# Side-chain changes in a nanobody modelled against FliW

The target was the flagellar assembly protein FliW from Deefgea.

Target sequence: MQVYPSRFGQIEVDPETIIQFPLGIPGFEDCKNYKLLHEEKPNPKVLWLQSLDDAAVLFTLVETERLGLNYALTLSDAECQTIELTAPSDAKLFLILSRPEGGAISVNTNAPLVINLNTRKGLQKIDVKADIVFRNA

Starting nanobody, numbered sequentially along the chain: EVQLQASGGGLVQAGGSLRLSCAASRSIDNILADGWYRQAPGKQRELVASIDGGIPTDYPDSVKGRFAISRDNAENTVYLQMNSLKPEDTAVYYCNTFNDKLENFWGQGTQVTVSS

Predicted structure:
């Protein structure tokens, strides 16, 4: 266990739970190590991706499945190598919630994070065209 | 359609307090964030308080520690408690709620005027 500063104070992190972004996230390329956090309640609505390299860097995420979004995307061989993805079912997709310039909450649905939960490696894939289906059943 | 109604504004002396209310016409399912924003004449709208699970946001230094947001789900109402008010807090205040269908709901605004 190792202690890191975060937007939530000091946090203890099991090294086996660290998520790596080998190429970083666009605009934050120097931040490669992250901890995925959530409120301790059942079925939390959002998740936090806290940089362990810069405590001020935090992304608020929502899982695309929670939004009813259906992505028909293909990762290149290089992208699959980057996150060591061997089965499609091992990847989860997340969207970043942001408030640019103090405006309304914005979500770029064309730039999901793709995280391989088995290897704990992720990337952001840009310029994705998605079939957006809201599930309201 | 859901309608948000902001109220509670008015004229108050510097150093005073106000509590703003934002009532929804019916419940909003699967809320991800609530926010209060303000806009003074000739200025850009800015966020002054939020319930959002930590979306990275720069609040104006002038409001830090003085404003508190809360939600009463039984009343479908969001509140903004404003303390130690200053003339620079004079603005129209707008409430906003964001849900998991990526919808932003806005109130029509309530005027707050702080006299020196």

Nothing was measured, and all structures and effects described here were computed predictions.

## The CDR2 and CDR3 contact surfaces

The first step, Gly54→Met in CDR2, likely left complex formation unaffected. Glycine had only grazed the target, whereas methionine lay against target Lys45 and Val46 and made a backbone hydrogen bond to Trp48. The added contact brought no evident benefit, and the starting design remained the template, the best design so far.

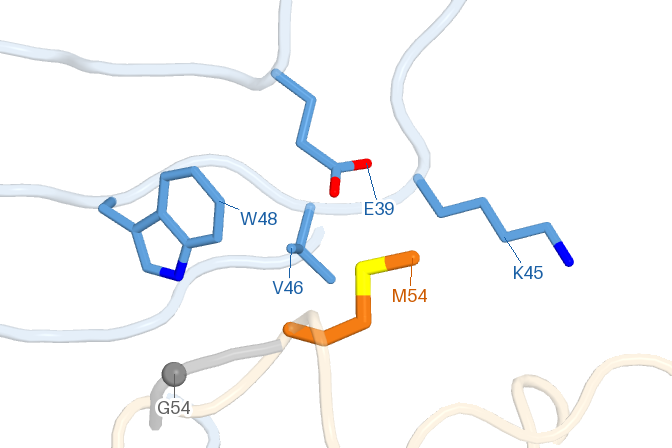
Gly54→Met near target Lys45, Val46 and Trp48, with the old binder laid onto the new pose (old side chain gray, new orange, target residues blue). Dashes in these pictures mark polar contacts in a single prediction; some don't hold up in repeat predictions, and the text doesn't count them.

Predicted binding strength for the Phe98→Leu variant in CDR3 was higher than for the template. Phenylalanine had touched target Ile105 and Val107, while leucine kept only Ile105. The pose shifted, bringing binder Ala33 against target Ile105 and binder Ser50 against target Arg99, although two hydrogen bonds were lost and only one was gained. The smaller side chain may have let the surfaces settle together more closely. This variant became the template.

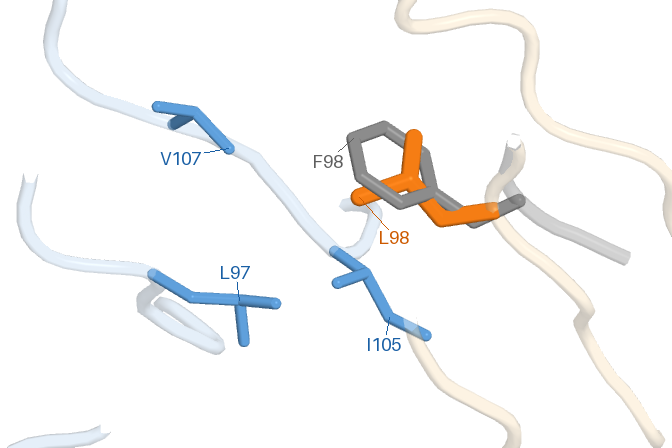
Phe98→Leu beside target Leu97, Ile105 and Val107.

The next step was Thr57→Lys in CDR2, which sharply lowered predicted affinity. Threonine had made little contact, but lysine lay against target Arg7, pairing two positive side chains. Binder Asp52 also lost its hydrogen bond to target Thr60 and came close to the like-charged target Glu39. Repulsion and a disturbed loop plausibly both contributed, and the change was dropped.

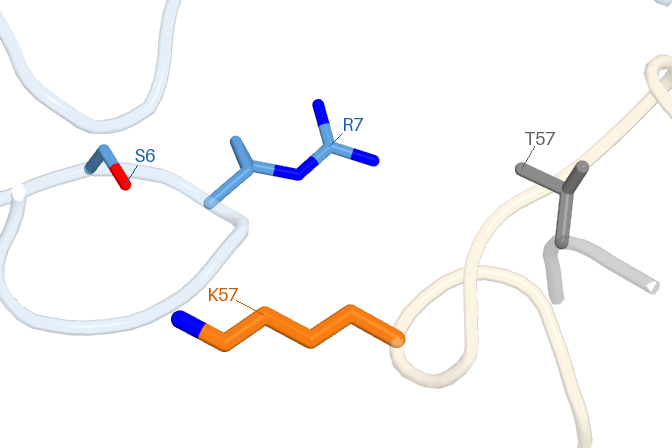
Thr57→Lys near target Ser6 and Arg7, with the old binder laid onto the new pose.

## The surface around target Arg99 and Lys45

As a result of Asp52→Asn in CDR2, predicted affinity was lost. Aspartate had formed a hydrogen bond to target Thr60 and a salt bridge with target Arg99. The neutral amide kept the former and touched target Leu97, but could not supply the salt bridge, and binder Asn104 lost its hydrogen bond to the backbone of target Ile105. Charge probably helped in a side chain this short and polar. Asp52 was retained.

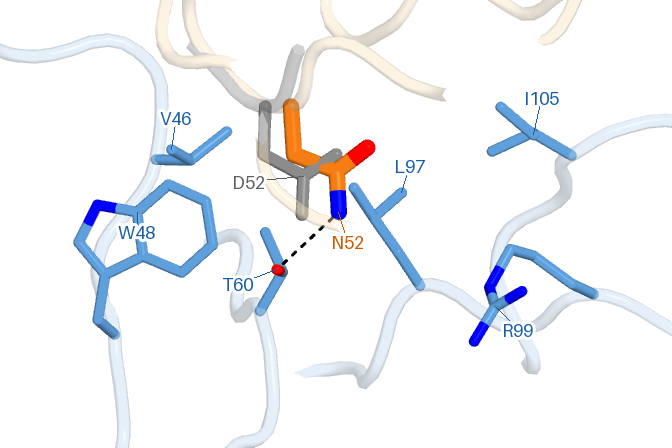
Asp52→Asn among target Thr60, Leu97 and Arg99.

Ser50→His, also in CDR2, likely disfavored complex formation. Both residues rested on target Arg99, but with histidine the framework residue Leu47 lost its own contact with that arginine, and binder Arg45 lost a backbone hydrogen bond to target Gly102. The ring may have crowded its neighbours away from the target, and the template kept its serine.

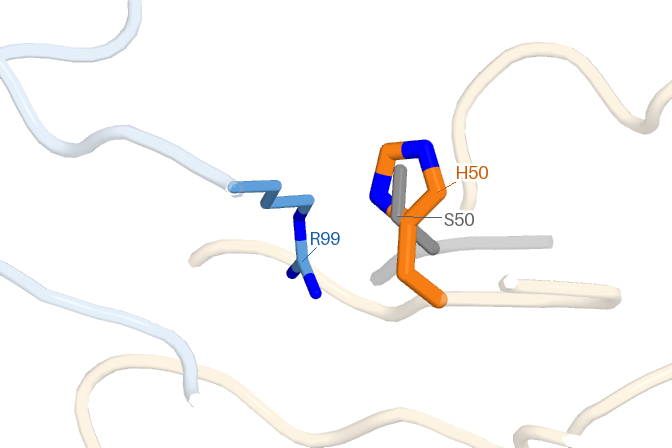
Ser50→His against target Arg99.

Binding strength for the Gly35→Trp variant in CDR1 was predicted to be far lower than for the template. Glycine had sat just within reach of target Ile105, and with tryptophan no reliable complex emerged. There were thus no new contacts to interpret, although a lack of room for the indole was a reasonable inference. The variant was discarded.

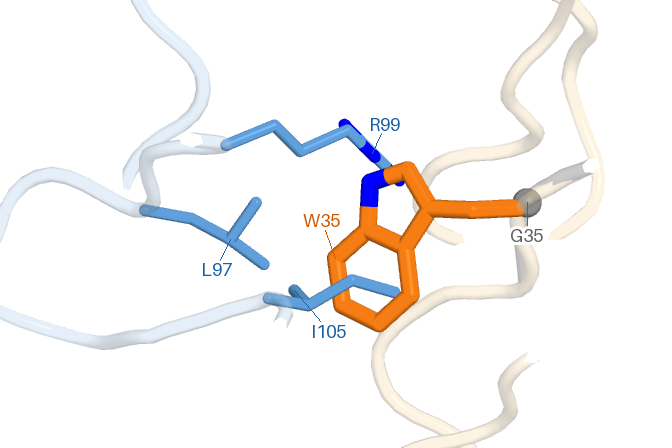
Gly35→Trp near target Leu97, Arg99 and Ile105, with the variant laid onto the earlier design's pose.

The paired change Ile31→Thr/Gly53→Tyr, spanning CDR1 and CDR2, greatly lowered predicted affinity. Position 31 only brushed target Lys45 before and after. Tyrosine pressed against target Glu39, Lys45 and Val46, where glycine had made almost no contact. These contacts did not explain the loss, which could not be assigned to either change, and neither was kept.

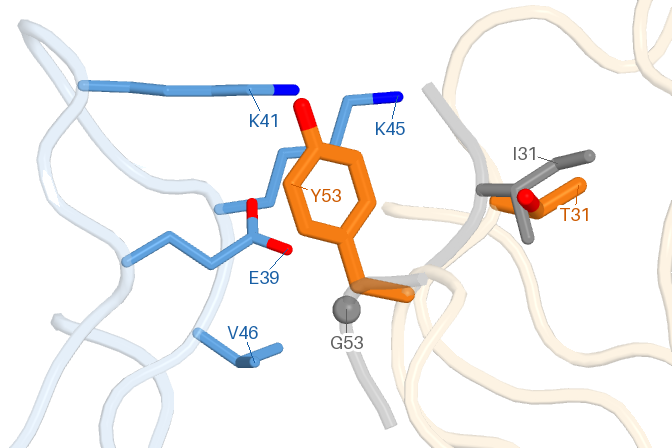
Ile31→Thr/Gly53→Tyr near target Glu39, Lys41, Lys45 and Val46.

With Ser50→Gln/Asp52→Glu in CDR2, much of the predicted affinity was lost. Glutamine added a hydrogen bond to target Arg99 and a contact with Ile105. Glutamate still bonded to target Thr60 but, despite its charge, formed no salt bridge with Arg99, and binder Leu32 left target Val62. Two lengthened side chains may have been too much for this site, though their separate effects were unknown. The template stood.

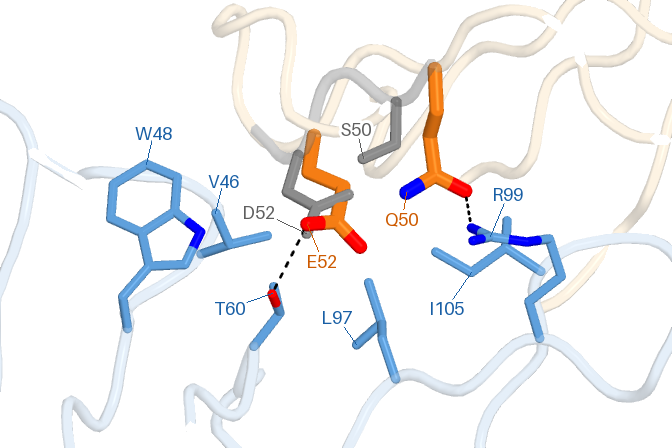
Ser50→Gln/Asp52→Glu around target Thr60, Arg99 and Ile105.

Asp34→Ser in CDR1 likely favored complex formation. Both residues made the same backbone hydrogen bond to target Arg99, so the benefit appeared indirect. Backbone hydrogen bonds formed from binder Gly54 to target Glu39 and from binder Thr57 to target Arg7, while that between binder Arg45 and target Gly102 disappeared. A smaller, neutral residue may have helped the adjacent CDR2 to seat itself. Ser34 entered the template.

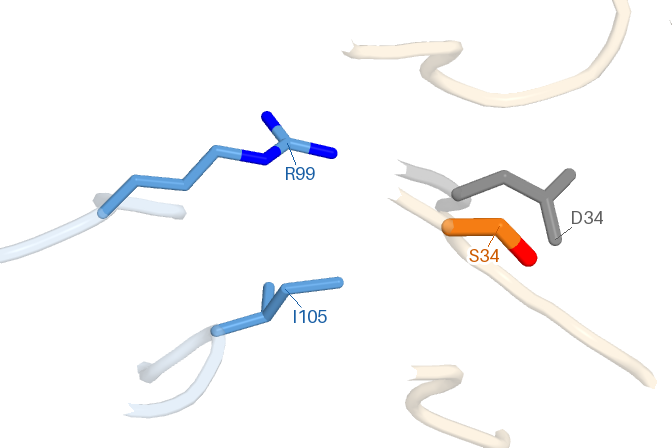
Asp34→Ser beside target Arg99 and Ile105.

## The loops facing target Phe8, Leu97 and Phe134

Predicted binding strength for the Lys101→Arg variant in CDR3 was level with the template. Lysine had touched Ala137 at the end of the target chain, whereas arginine found no lasting partner, and binder Ala33 slipped off target Leu97. The terminal contact seemed to be worth little, and the template was left as it was.

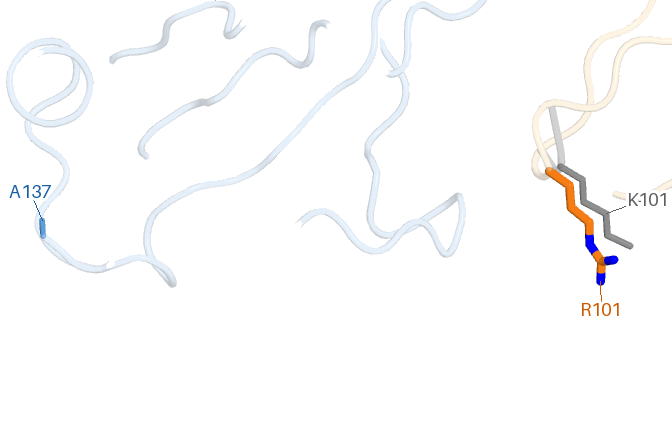
Lys101→Arg near target Ala137.

Pro56→Ile in CDR2 raised predicted affinity. Proline had held no stable contact in this template, but isoleucine nestled against target Arg7, Phe8, Trp48 and Leu58. A branched aliphatic side chain suited this largely nonpolar patch, and covering it probably contributed to the gain. Binder Asp100 also formed a salt bridge with target Lys45, while the contacts of binder Gly54 and Ile55 with target Glu39 lapsed. The change was carried forward.

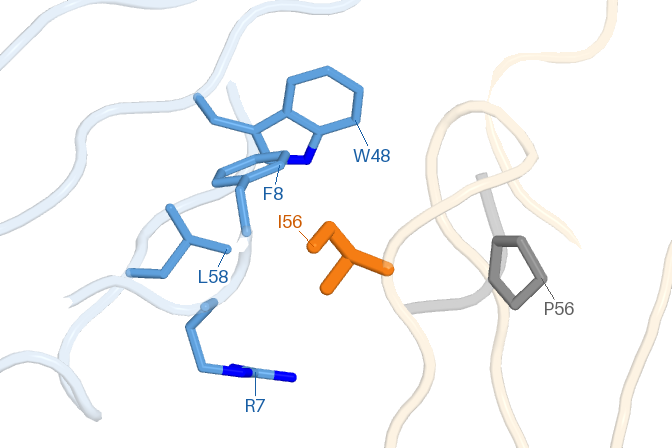
Pro56→Ile against target Arg7, Phe8, Trp48 and Leu58.

As a result of Asp52→Met/Asp100→Met, in CDR2 and CDR3, predicted affinity was neither gained nor lost. The salt bridges to target Arg99 and Lys45 both disappeared, as did the hydrogen bond to Thr60. Instead, Met52 lay along target Thr60, Leu97 and Arg99, and Met100 along target Lys45 and Arg66. Nonpolar contact may have offset the lost charge pairs, or one change may have masked the other. Both aspartates stayed in the template.

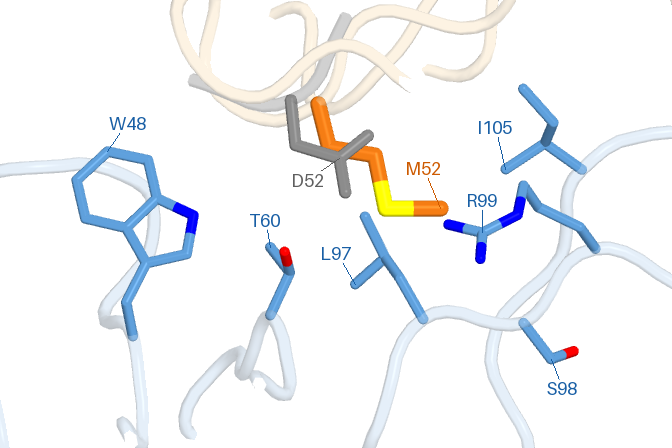
The Asp52→Met change of this pair, among target Thr60, Leu97 and Arg99.

Leu98→Ile in CDR3 likely made little difference to complex formation. Leucine had by then been touching target Leu97 and Ile105, and its isomer touched Ile105 and Ser106. Binder Ser50 gained a hydrogen bond to target Arg99, while binder Asn96 lost one to the backbone of target Ile105. Either aliphatic shape appeared to fit, and leucine was retained.

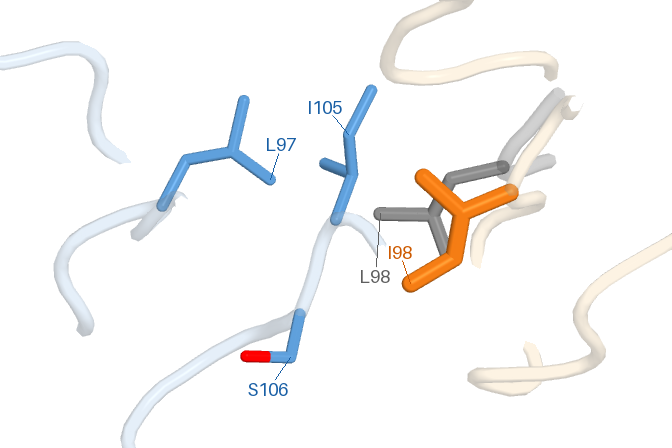
Leu98→Ile beside target Leu97, Ile105 and Ser106.

Predicted binding strength for the CDR3 variant Lys101→Arg/Leu102→Phe was higher than for the template. Position 101 rested on target Phe134 with either side chain. Leu102 had reached target Leu69, Val107 and Phe134, and phenylalanine extended this to Val62, Leu67, Leu95 and Thr109. Binder Asp58 also gained a salt bridge with target Arg99. Since Lys101→Arg alone had been neutral in an earlier template, fuller occupation of this hydrophobic pocket was the likelier cause, although Phe102 was never tested alone. Both changes were adopted.

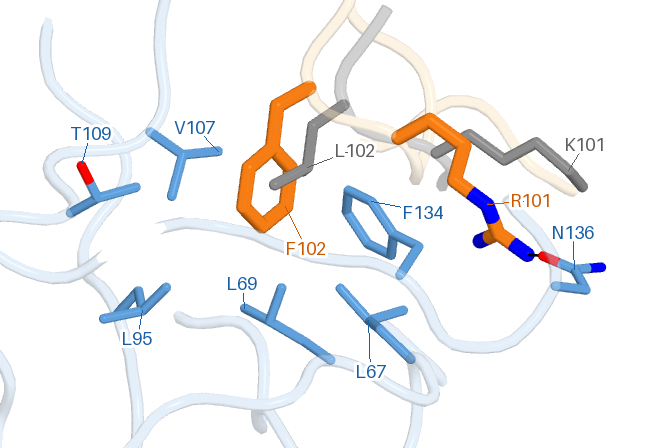
Lys101→Arg/Leu102→Phe near target Leu67, Leu69, Leu95, Val107, Thr109 and Phe134.

Gly35→Met/Thr57→Tyr, in CDR1 and CDR2, lowered predicted affinity steeply. In the template, Gly35 lay close to target Ile105 and Thr57 made a backbone hydrogen bond to target Arg7, but the variant yielded no credible pose. Larger residues had already fared poorly at each position, so either change could have been responsible. Neither was kept.

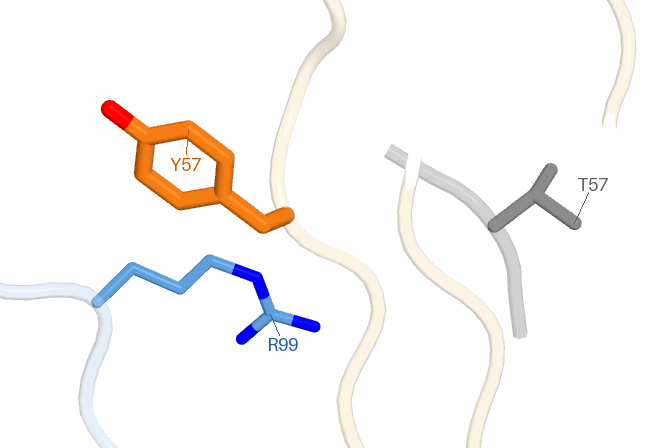
The Thr57→Tyr change of this pair near target Arg99, with the variant laid onto the earlier design's pose.

## The interface as a whole

The best design carried Asp34→Ser/Pro56→Ile/Phe98→Leu/Lys101→Arg/Leu102→Phe. It had a confidently modelled interface and was predicted to bind far better than the starting nanobody.

Its sequence was: EVQLQASGGGLVQAGGSLRLSCAASRSIDNILASGWYRQAPGKQRELVASIDGGIITDYPDSVKGRFAISRDNAENTVYLQMNSLKPEDTAVYYCNTLNDRFENFWGQGTQVTVSS

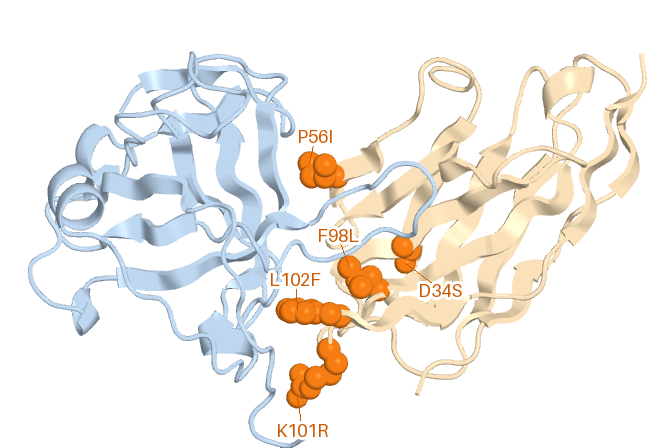
The final complex, with the target pale blue, the binder pale orange and the side chains that differ from the start as orange spheres.

The predictions favored nonpolar side chains matched to three target surfaces. These were a branched residue at binder position 56 against target Phe8, Trp48 and Leu58, leucine or isoleucine at 98 against target Ile105, and probably an aromatic ring at 102 in the pocket lined by target Leu67, Leu69, Leu95, Val107 and Phe134.

Around target Arg99, they favored short polar binder residues: Ser34, Ser50 and Asp52, supported by Asp58. Binder Asp100 paired with target Lys45, although methionines at 52 and 100 together were tolerated. Position 101 accepted lysine or arginine.

The predictions argued against bulk at binder position 35, larger residues at 50, asparagine at 52, and lysine at 57 beside target Arg7. Added contact at 54 was neutral, and the pair containing Tyr53 fared badly, so more contact alone did not make a better design.